A binder for this site on ErpA, an iron-sulfur cluster insertion protein from Alphaproteobacteria, faced a mixed chemical problem: a helix and several strands presented hydrophobic side chains, charges and polar backbone together. The structures and outcomes described here were computed predictions, plausible but never verified by measurement.

Target sequence: MASIINITDAAAKQIKTILESEYDKKALRISIEGGGCSGFSYKFELESNKCEDDVVFEKNGSQIFIDKISLSYIANSEIDFVDTLLSKSFQIRNPNAISSCGCGTSFSM

Starting nanobody: QVQLVESGGGLVQPGGSLRLSCAASGFHFEYYNMNWVRQPPGKGLEWVSDIKATGTIATYADSVEGRFTIIRDNDKKMVYLQMTSLKTEDTAVYYCARGGVFGGDIRNPSRLSYEGQGTQVTVSS

Here is the predicted structure of the unmutated complex.
């Protein structure tokens, strides 16, 4: 069991695309905030440097930083990117979540 | 260099309407959720509204829902706040703020990115 976060090819490709267009950004940061429609919210940011508490995940050259506290909420999740006619967003399929908001950006435990 | 320039504020009577504009430059605007945040006199920042990067989903603070509409134009790199039925409580400096990329829900004003001076809205008889 080497990996506790699964990154899809679609997510890795989108991260690479975004980072190539940004001069000083090296990774996508995923973090958890209290709030949102279901009690917790995911936050996606572009990040230049990892922090001391970050765990780094990599797929096809694309990096994701997740701090240890946030990682405890989304362990064993799949990180995907959905690109449809009506929606472009990162999606997290979190097995620890009891419920999620319809938009996929909030969850409860 | 990231820039956000707010404009369109002014003095208006209660019940009036006003449209704020935010011009963005120096970044890939289409990747980011965008927000309006306001600071009433003598108070802290208060989140007002957000709109997702695709422009298809917008949400609002309870205090403005039904009266304010956030709109974005990704081709022109603009965000607007159409305000109607204005109340004296809406008096504030309004800021445009950059949120997260492609999803995520950042309604905490301290977690947003600000670059502009804001635009003053005054609602007074």
């Amino acid at each position: 069991m080497a990996s506790i976060i699964n990154i899809t090819d679609a997510a890795a490709k989108q991260i690479k695309t975004i980072l190539e267009s940004e001069y000083d950004k090296k990774a996508l940061r995923i973090s958890i905030e209290g709030g949102g429609c279901s009690g917790f919210s995911y936050k996606f940011e572009l990040e230049s440097n990892k922090c001391e508490d970050d765990v780094v995940f990599e797929k096809n050259g694309s990096q994701i930083f997740i701090d240890k506290i946030s990682l405890s909420y989304i362990a064993n999740s799949e990180i995907d990117f959905v690109d449809t006619l009506l929606s472009k967003s990162f999606q997290i399929r979190n097995p620890n979540a009891i419920s999620s908001c319809g938009c996929g950006t909030s969850f409860s435990m | 260099q990231v820039q956000l320039v707010e404009s369109g504020g002014g003095l208006v009577q209660p019940g009036g309407s006003l449209r704020l504009s935010c011009a963005a430059s120096g970044f890939h605007f289409e990747y980011y959720n965008m927000n309006w945040v306001r600071q009433p006199p003598g108070k802290g920042l208060e989140w007002v509204s957000d709109i997702k990067a695709t422009g298809t989903i917008a949400t609002y603070a309870d205090s403005v829902e039904g009266r304010f509409t956030i709109i974005r134009d990704n081709d022109k790199k603009m965000v607007y706040l159409q305000m109607t039925s204005l109340k004296t409580e809406d008096t504030a400096v309004y800021y445009c703020a950059r949120g997260g990329v492609f999803g995520g829900d950042i309604r905490n004003p301290s977690r947003l990115s600000y670059e502009g001076q804001g635009t003053q809205v005054t609602v007074s008889s």

Numbering ran sequentially along each chain, without an antibody scheme. Each variant was compared with the baseline, the best design up to that point.

The first variant changed binder valine 101 to glycine and arginine 111 to lysine. The valine had paired backbones with target Phe44 and touched Leu46; the arginine had formed a salt bridge with target Glu33. Together, the replacements lowered predicted affinity. No reliable pose emerged, leaving lost packing and a looser loop as possible causes.

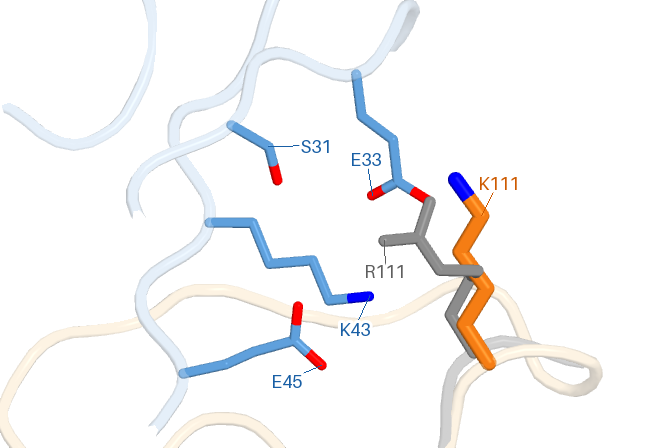
Arginine 111 to lysine is overlaid on the earlier pose near target Glu33 and Lys43, with the old side chain gray, the new orange and target residues blue. The close-ups each come from a single predicted structure, whose polar contacts are dashed; the discussion ignores those that don't recur across predictions.

Lysine 52 to asparagine replaced a residue with no stable target contact. This variant was a keeper, predicted to bind far better, and became the baseline. Asn52 only grazed target Ser87, but binder Thr54 and Asp105 gained hydrogen bonds to target Leu86 and Ser41, respectively. Removing a long, charged side chain may have let the interface settle.

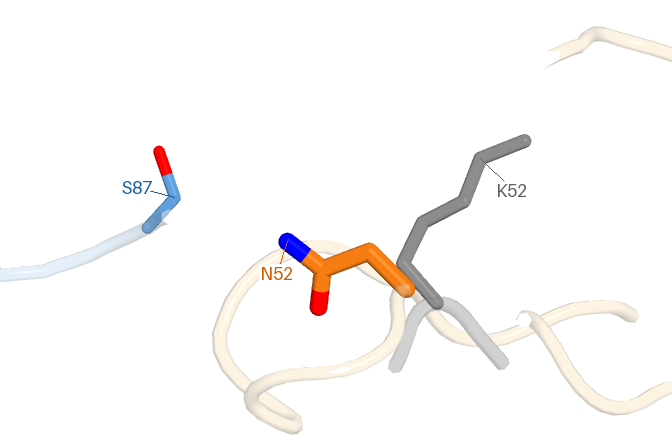
Lysine 52 to asparagine is shown beside target Ser87.

Threonine 54 to glutamate came with phenylalanine 102 to histidine. The threonine had hydrogen-bonded to target Leu86's backbone, while the phenylalanine had nestled among target Ile18, Phe81, Lys88 and Phe90. In the model, the pair seemed to hurt binding greatly. Both new residues bonded to target Lys88's backbone, and the histidine also to Gln14, but the Leu86 bond disappeared. Burying a polar ring may have been costly, though neither replacement was isolated.

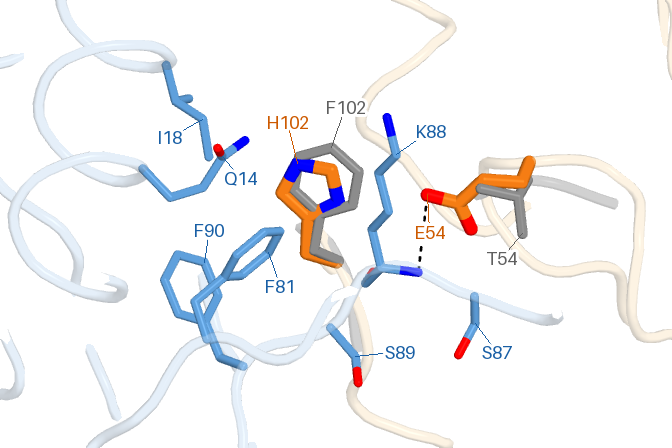
Threonine 54 to glutamate and phenylalanine 102 to histidine appear with target Gln14, Ile18, Lys88 and Phe90.

Tyrosine 31 to leucine accompanied aspartate 105 to proline. The tyrosine had touched target Ile18 and bonded to Ser21; the aspartate's backbone had bonded to target Ser41 and Tyr42. Predicted affinity came out ahead of the baseline, and both replacements were carried forward. Those hydrogen bonds vanished, but Leu31 still met target Ile18, binder Phe102 gained contact with target Ser89, and binder Arg111's charge no longer sat near target Lys43. Proline may have stiffened the loop, although credit could not be divided.

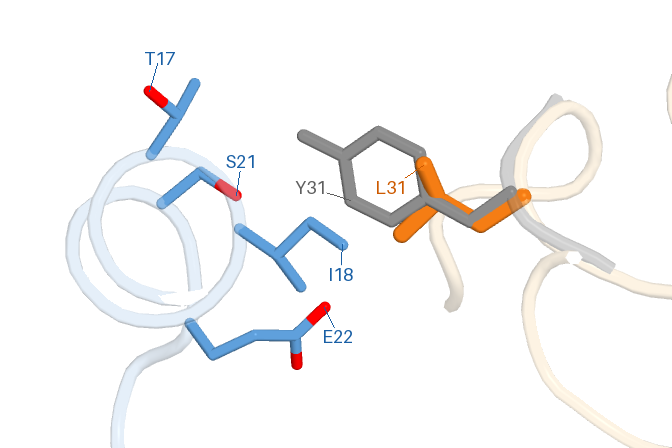
Tyrosine 31 to leucine is shown against target Ile18, Ser21 and Glu22.

Isoleucine 106 to arginine altered a residue resting on target Glu33 and Lys43. It was a large setback for predicted binding. The complex could not be modelled reliably; perhaps the long cation fitted poorly beside the target's lysine.

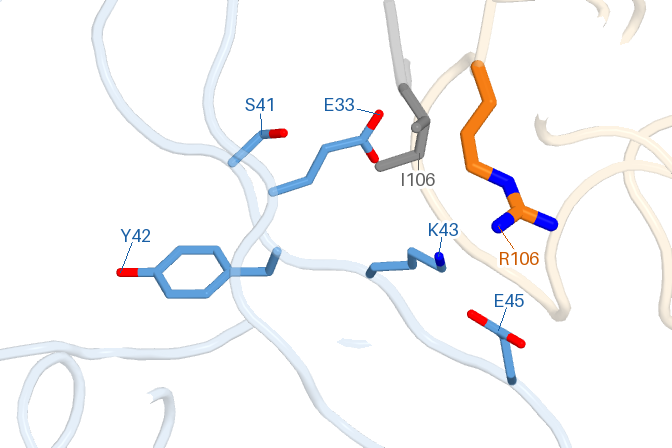
Isoleucine 106 to arginine appears near target Glu33, Lys43 and Glu45.

Phenylalanine 102 to leucine removed the ring lying against target Ile18, Phe81, Lys88, Ser89 and Phe90. The variant was expected to be far less able to bind. Leucine kept the backbone pairing with target Phe90 but reached only the two phenylalanines, suggesting that hydrophobicity without the ring's size and shape was insufficient.

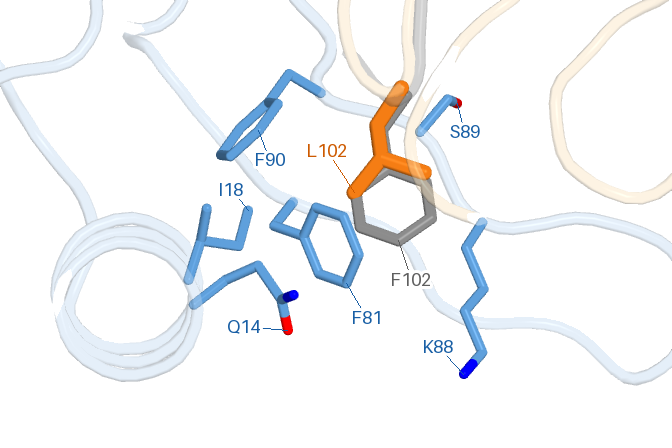
Phenylalanine 102 to leucine is shown among target Ile18, Phe81 and Phe90.

Isoleucine 106 to alanine shortened the side chain covering target Glu33 and Lys43. This sharply lowered predicted affinity. Alanine merely brushed the glutamate, so lost packing against these charged residues' carbon stems was a likely cause.

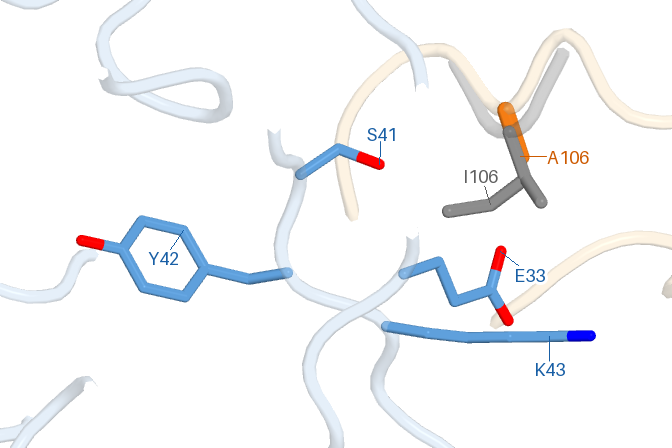
Isoleucine 106 to alanine appears beside target Glu33 and Lys43.

Leucine 31 to lysine and isoleucine 106 to methionine changed the residues touching target Ile18 and the Glu33 and Lys43 pair, respectively. The variant was dropped, predicted to bind far worse. Lys31 kept its contact and added a bond to target Ser21, whereas Met106 touched only target Lys43. Binder Arg111 also approached that lysine again, so poorer packing and repulsion may both have contributed.

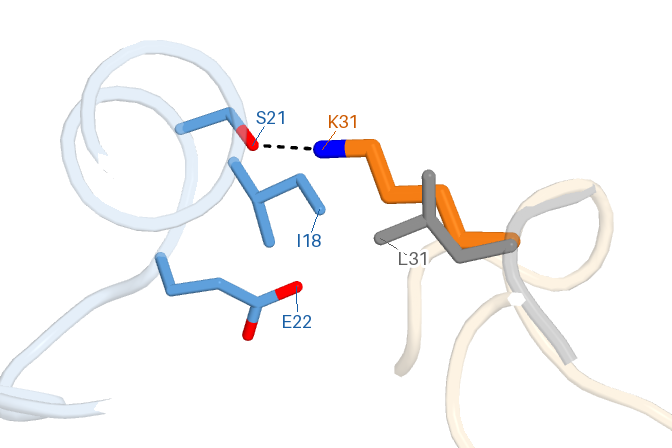
Leucine 31 to lysine is shown with target Ile18, Ser21 and Glu22.

Proline 105 to threonine was paired with isoleucine 106 to threonine. The proline had skimmed target Ser41 and Thr105, while the isoleucine had covered target Glu33 and Lys43. The combination seemed to hurt modelled binding badly. Binder Thr105 hydrogen-bonded to both of the proline's neighbours, and binder Thr106 bonded to target Glu33 but left Lys43. The added bonds apparently could not repay lost packing or rigidity.

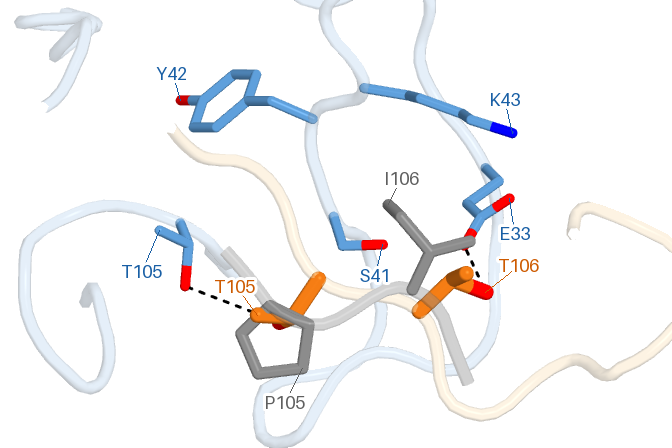
Proline 105 to threonine and isoleucine 106 to threonine appear with target Glu33, Ser41, Lys43 and Thr105.

Glycine 103 to leucine added bulk where the binder had lightly touched target Phe44 and Thr105. Computed affinity came out far behind the baseline. No dependable pose was found; the loop may have needed glycine's small size or backbone freedom.

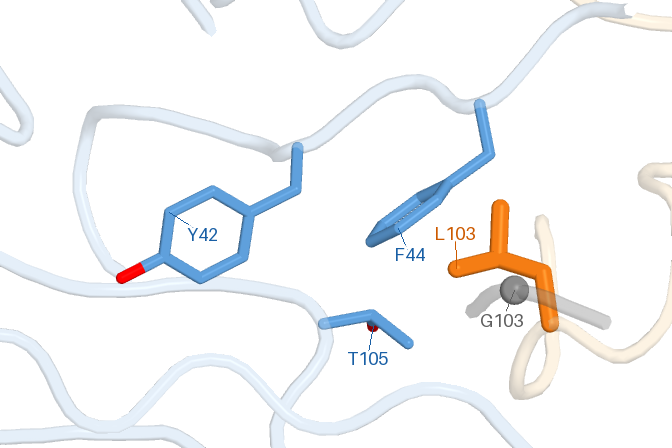
Glycine 103 to leucine is shown near target Tyr42, Phe44 and Thr105.

Glycine 104 to serine came with isoleucine 106 to leucine. The glycine had scarcely reached target Thr105, and the isoleucine had spanned target Glu33 and Lys43. The pair was a major setback for predicted binding. Ser104 packed against and bonded to target Thr105, but Leu106 lost target Glu33. Isoleucine's particular branching may have mattered, although the serine could have shared the blame.

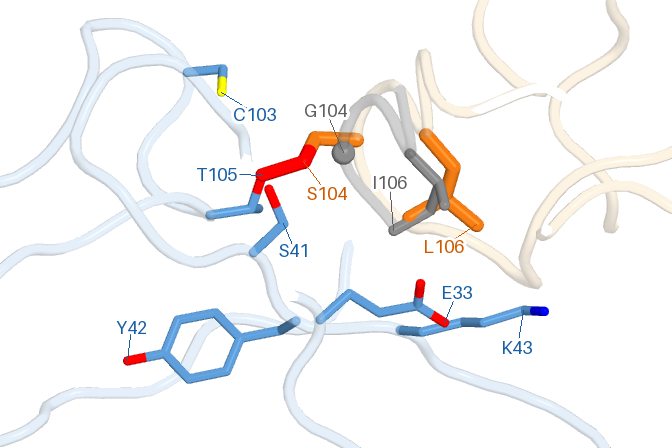
Glycine 104 to serine and isoleucine 106 to leucine appear with target Glu33, Lys43 and Thr105.

Glycine 100 to leucine enlarged a residue in faint contact with target Phe44. It was predicted to leave the nanobody far less able to bind. With no trustworthy pose, crowding against the target strand was only a plausible explanation.

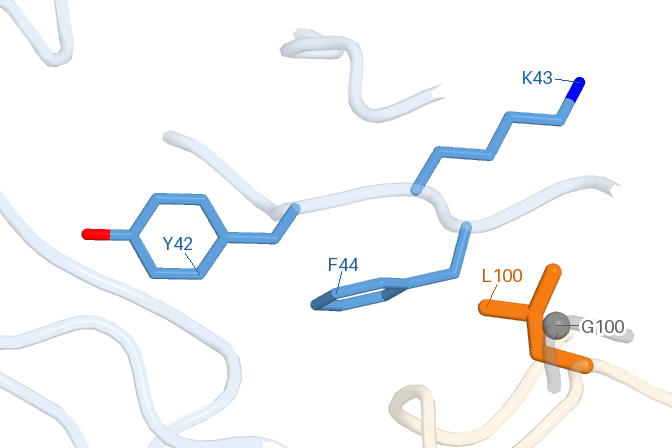
Glycine 100 to leucine is shown beside target Tyr42, Lys43 and Phe44.

Glycine 100 to serine changed the same residue beside target Phe44. This raised predicted affinity and joined the baseline. Ser100 leaned on target Lys43 and hydrogen-bonded to the backbone of Phe44, suggesting room for a small side chain able to satisfy a polar group on the strand.

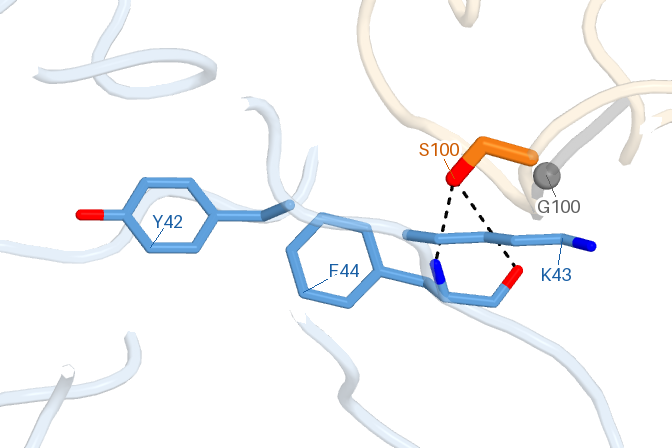
Glycine 100 to serine is shown beside target Tyr42, Lys43 and Phe44.

Threonine 56 to methionine replaced a residue that had touched target Leu86 and bonded to its backbone. The prediction was essentially no gain, no loss, so threonine stayed. Met56 kept only the packing, while binder Asn52 picked up a bond to that backbone, possibly compensating.

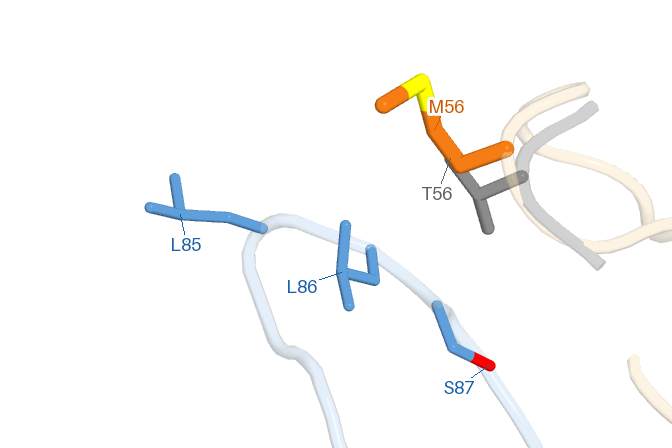
Threonine 56 to methionine appears with target Leu85, Leu86 and Ser87.

Valine 101 to leucine accompanied arginine 111 to aspartate. The valine had rested on target Phe44 and Leu46, and the arginine had paired with target Glu33. The combination seemed to hurt computed binding severely. No convincing pose remained; an acid facing the glutamate, an oversized leucine or both may have been responsible.

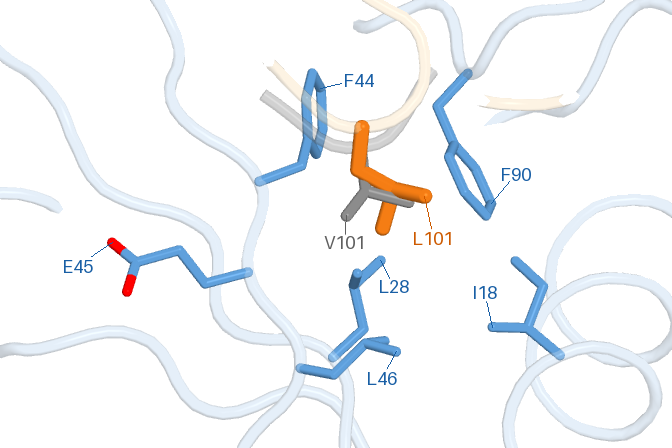
Valine 101 to leucine is shown near target Phe44, Leu46 and Phe90.

Phenylalanine 102 to tyrosine came with proline 105 to isoleucine. The ring had occupied the pocket around target Ile18, Phe81 and Phe90, and the proline had grazed target Ser41. Predicted affinity came out behind the baseline. Tyr102 kept all the ring's contacts and Ile105 stayed peripheral, so the contacts did not explain the loss.

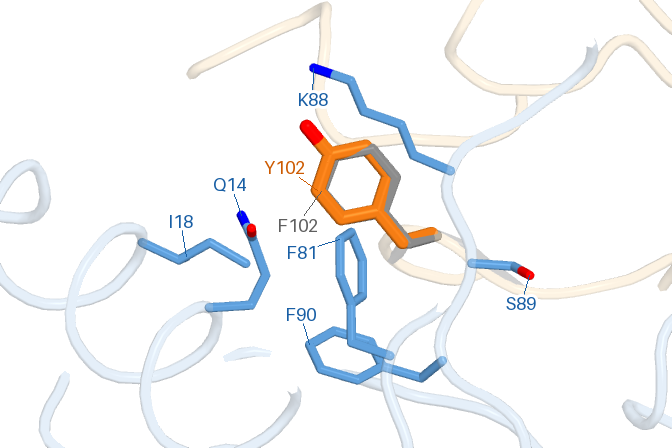
Phenylalanine 102 to tyrosine appears among target Gln14, Ile18, Phe81 and Phe90.

Phenylalanine 102 to glycine removed the side chain from that same pocket. It was a large setback for modelled binding. Of that residue's contacts, only the backbone pairing with target Phe90 survived, and new contacts elsewhere apparently could not offset the empty space.

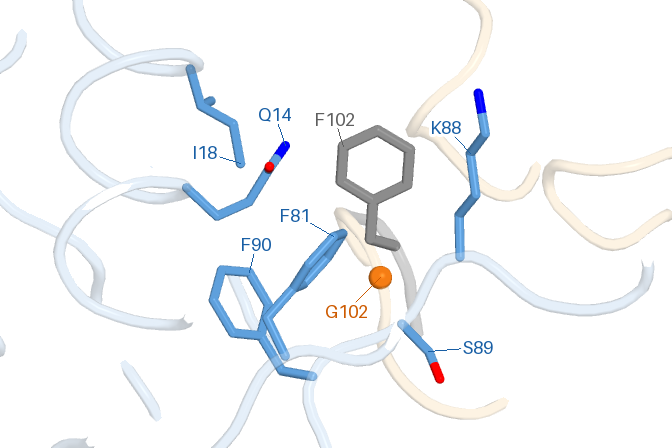
Phenylalanine 102 to glycine is shown with target Ile18, Phe81, Lys88 and Phe90.

The best design combined tyrosine 31 to leucine, lysine 52 to asparagine, glycine 100 to serine and aspartate 105 to proline, and was predicted to bind far better than the start.

Final sequence: QVQLVESGGGLVQPGGSLRLSCAASGFHFELYNMNWVRQPPGKGLEWVSDINATGTIATYADSVEGRFTIIRDNDKKMVYLQMTSLKTEDTAVYYCARGSVFGGPIRNPSRLSYEGQGTQVTVSS

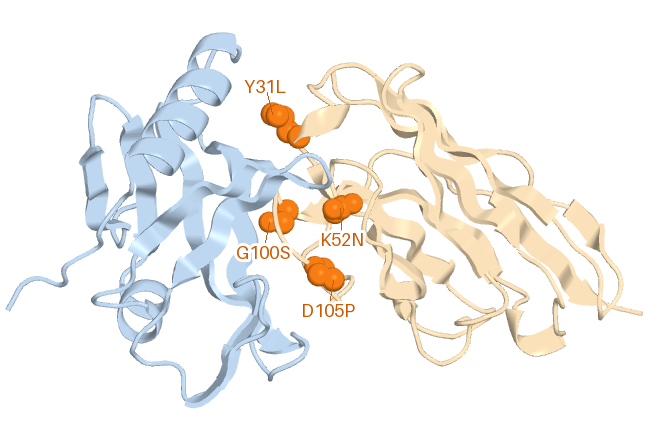
The final complex is shown with the target pale blue, the binder pale orange and side chains differing from the start as orange spheres.

The predictions favored an interface carried by the binder's long loop, with Phe102 filling the hydrophobic pocket, Ile106 spanning target Glu33 and Lys43, and small, polar Ser100 bonding to the target's backbone. They also favored keeping glycine at 103, compact Val101 against target Phe44 and Arg111 opposite target Glu33, although the last two were only changed together. Elsewhere on the binder, short, neutral Asn52 was strongly preferred to lysine, Leu31 and Pro105 helped as a pair, and position 56 tolerated methionine.

The predictions argued against bulk at binder positions 100 and 103, smaller side chains at 102, and every replacement tried at 106. Extra hydrogen bonds did not rescue variants that gave up packing at 106 or put a more polar ring at 102.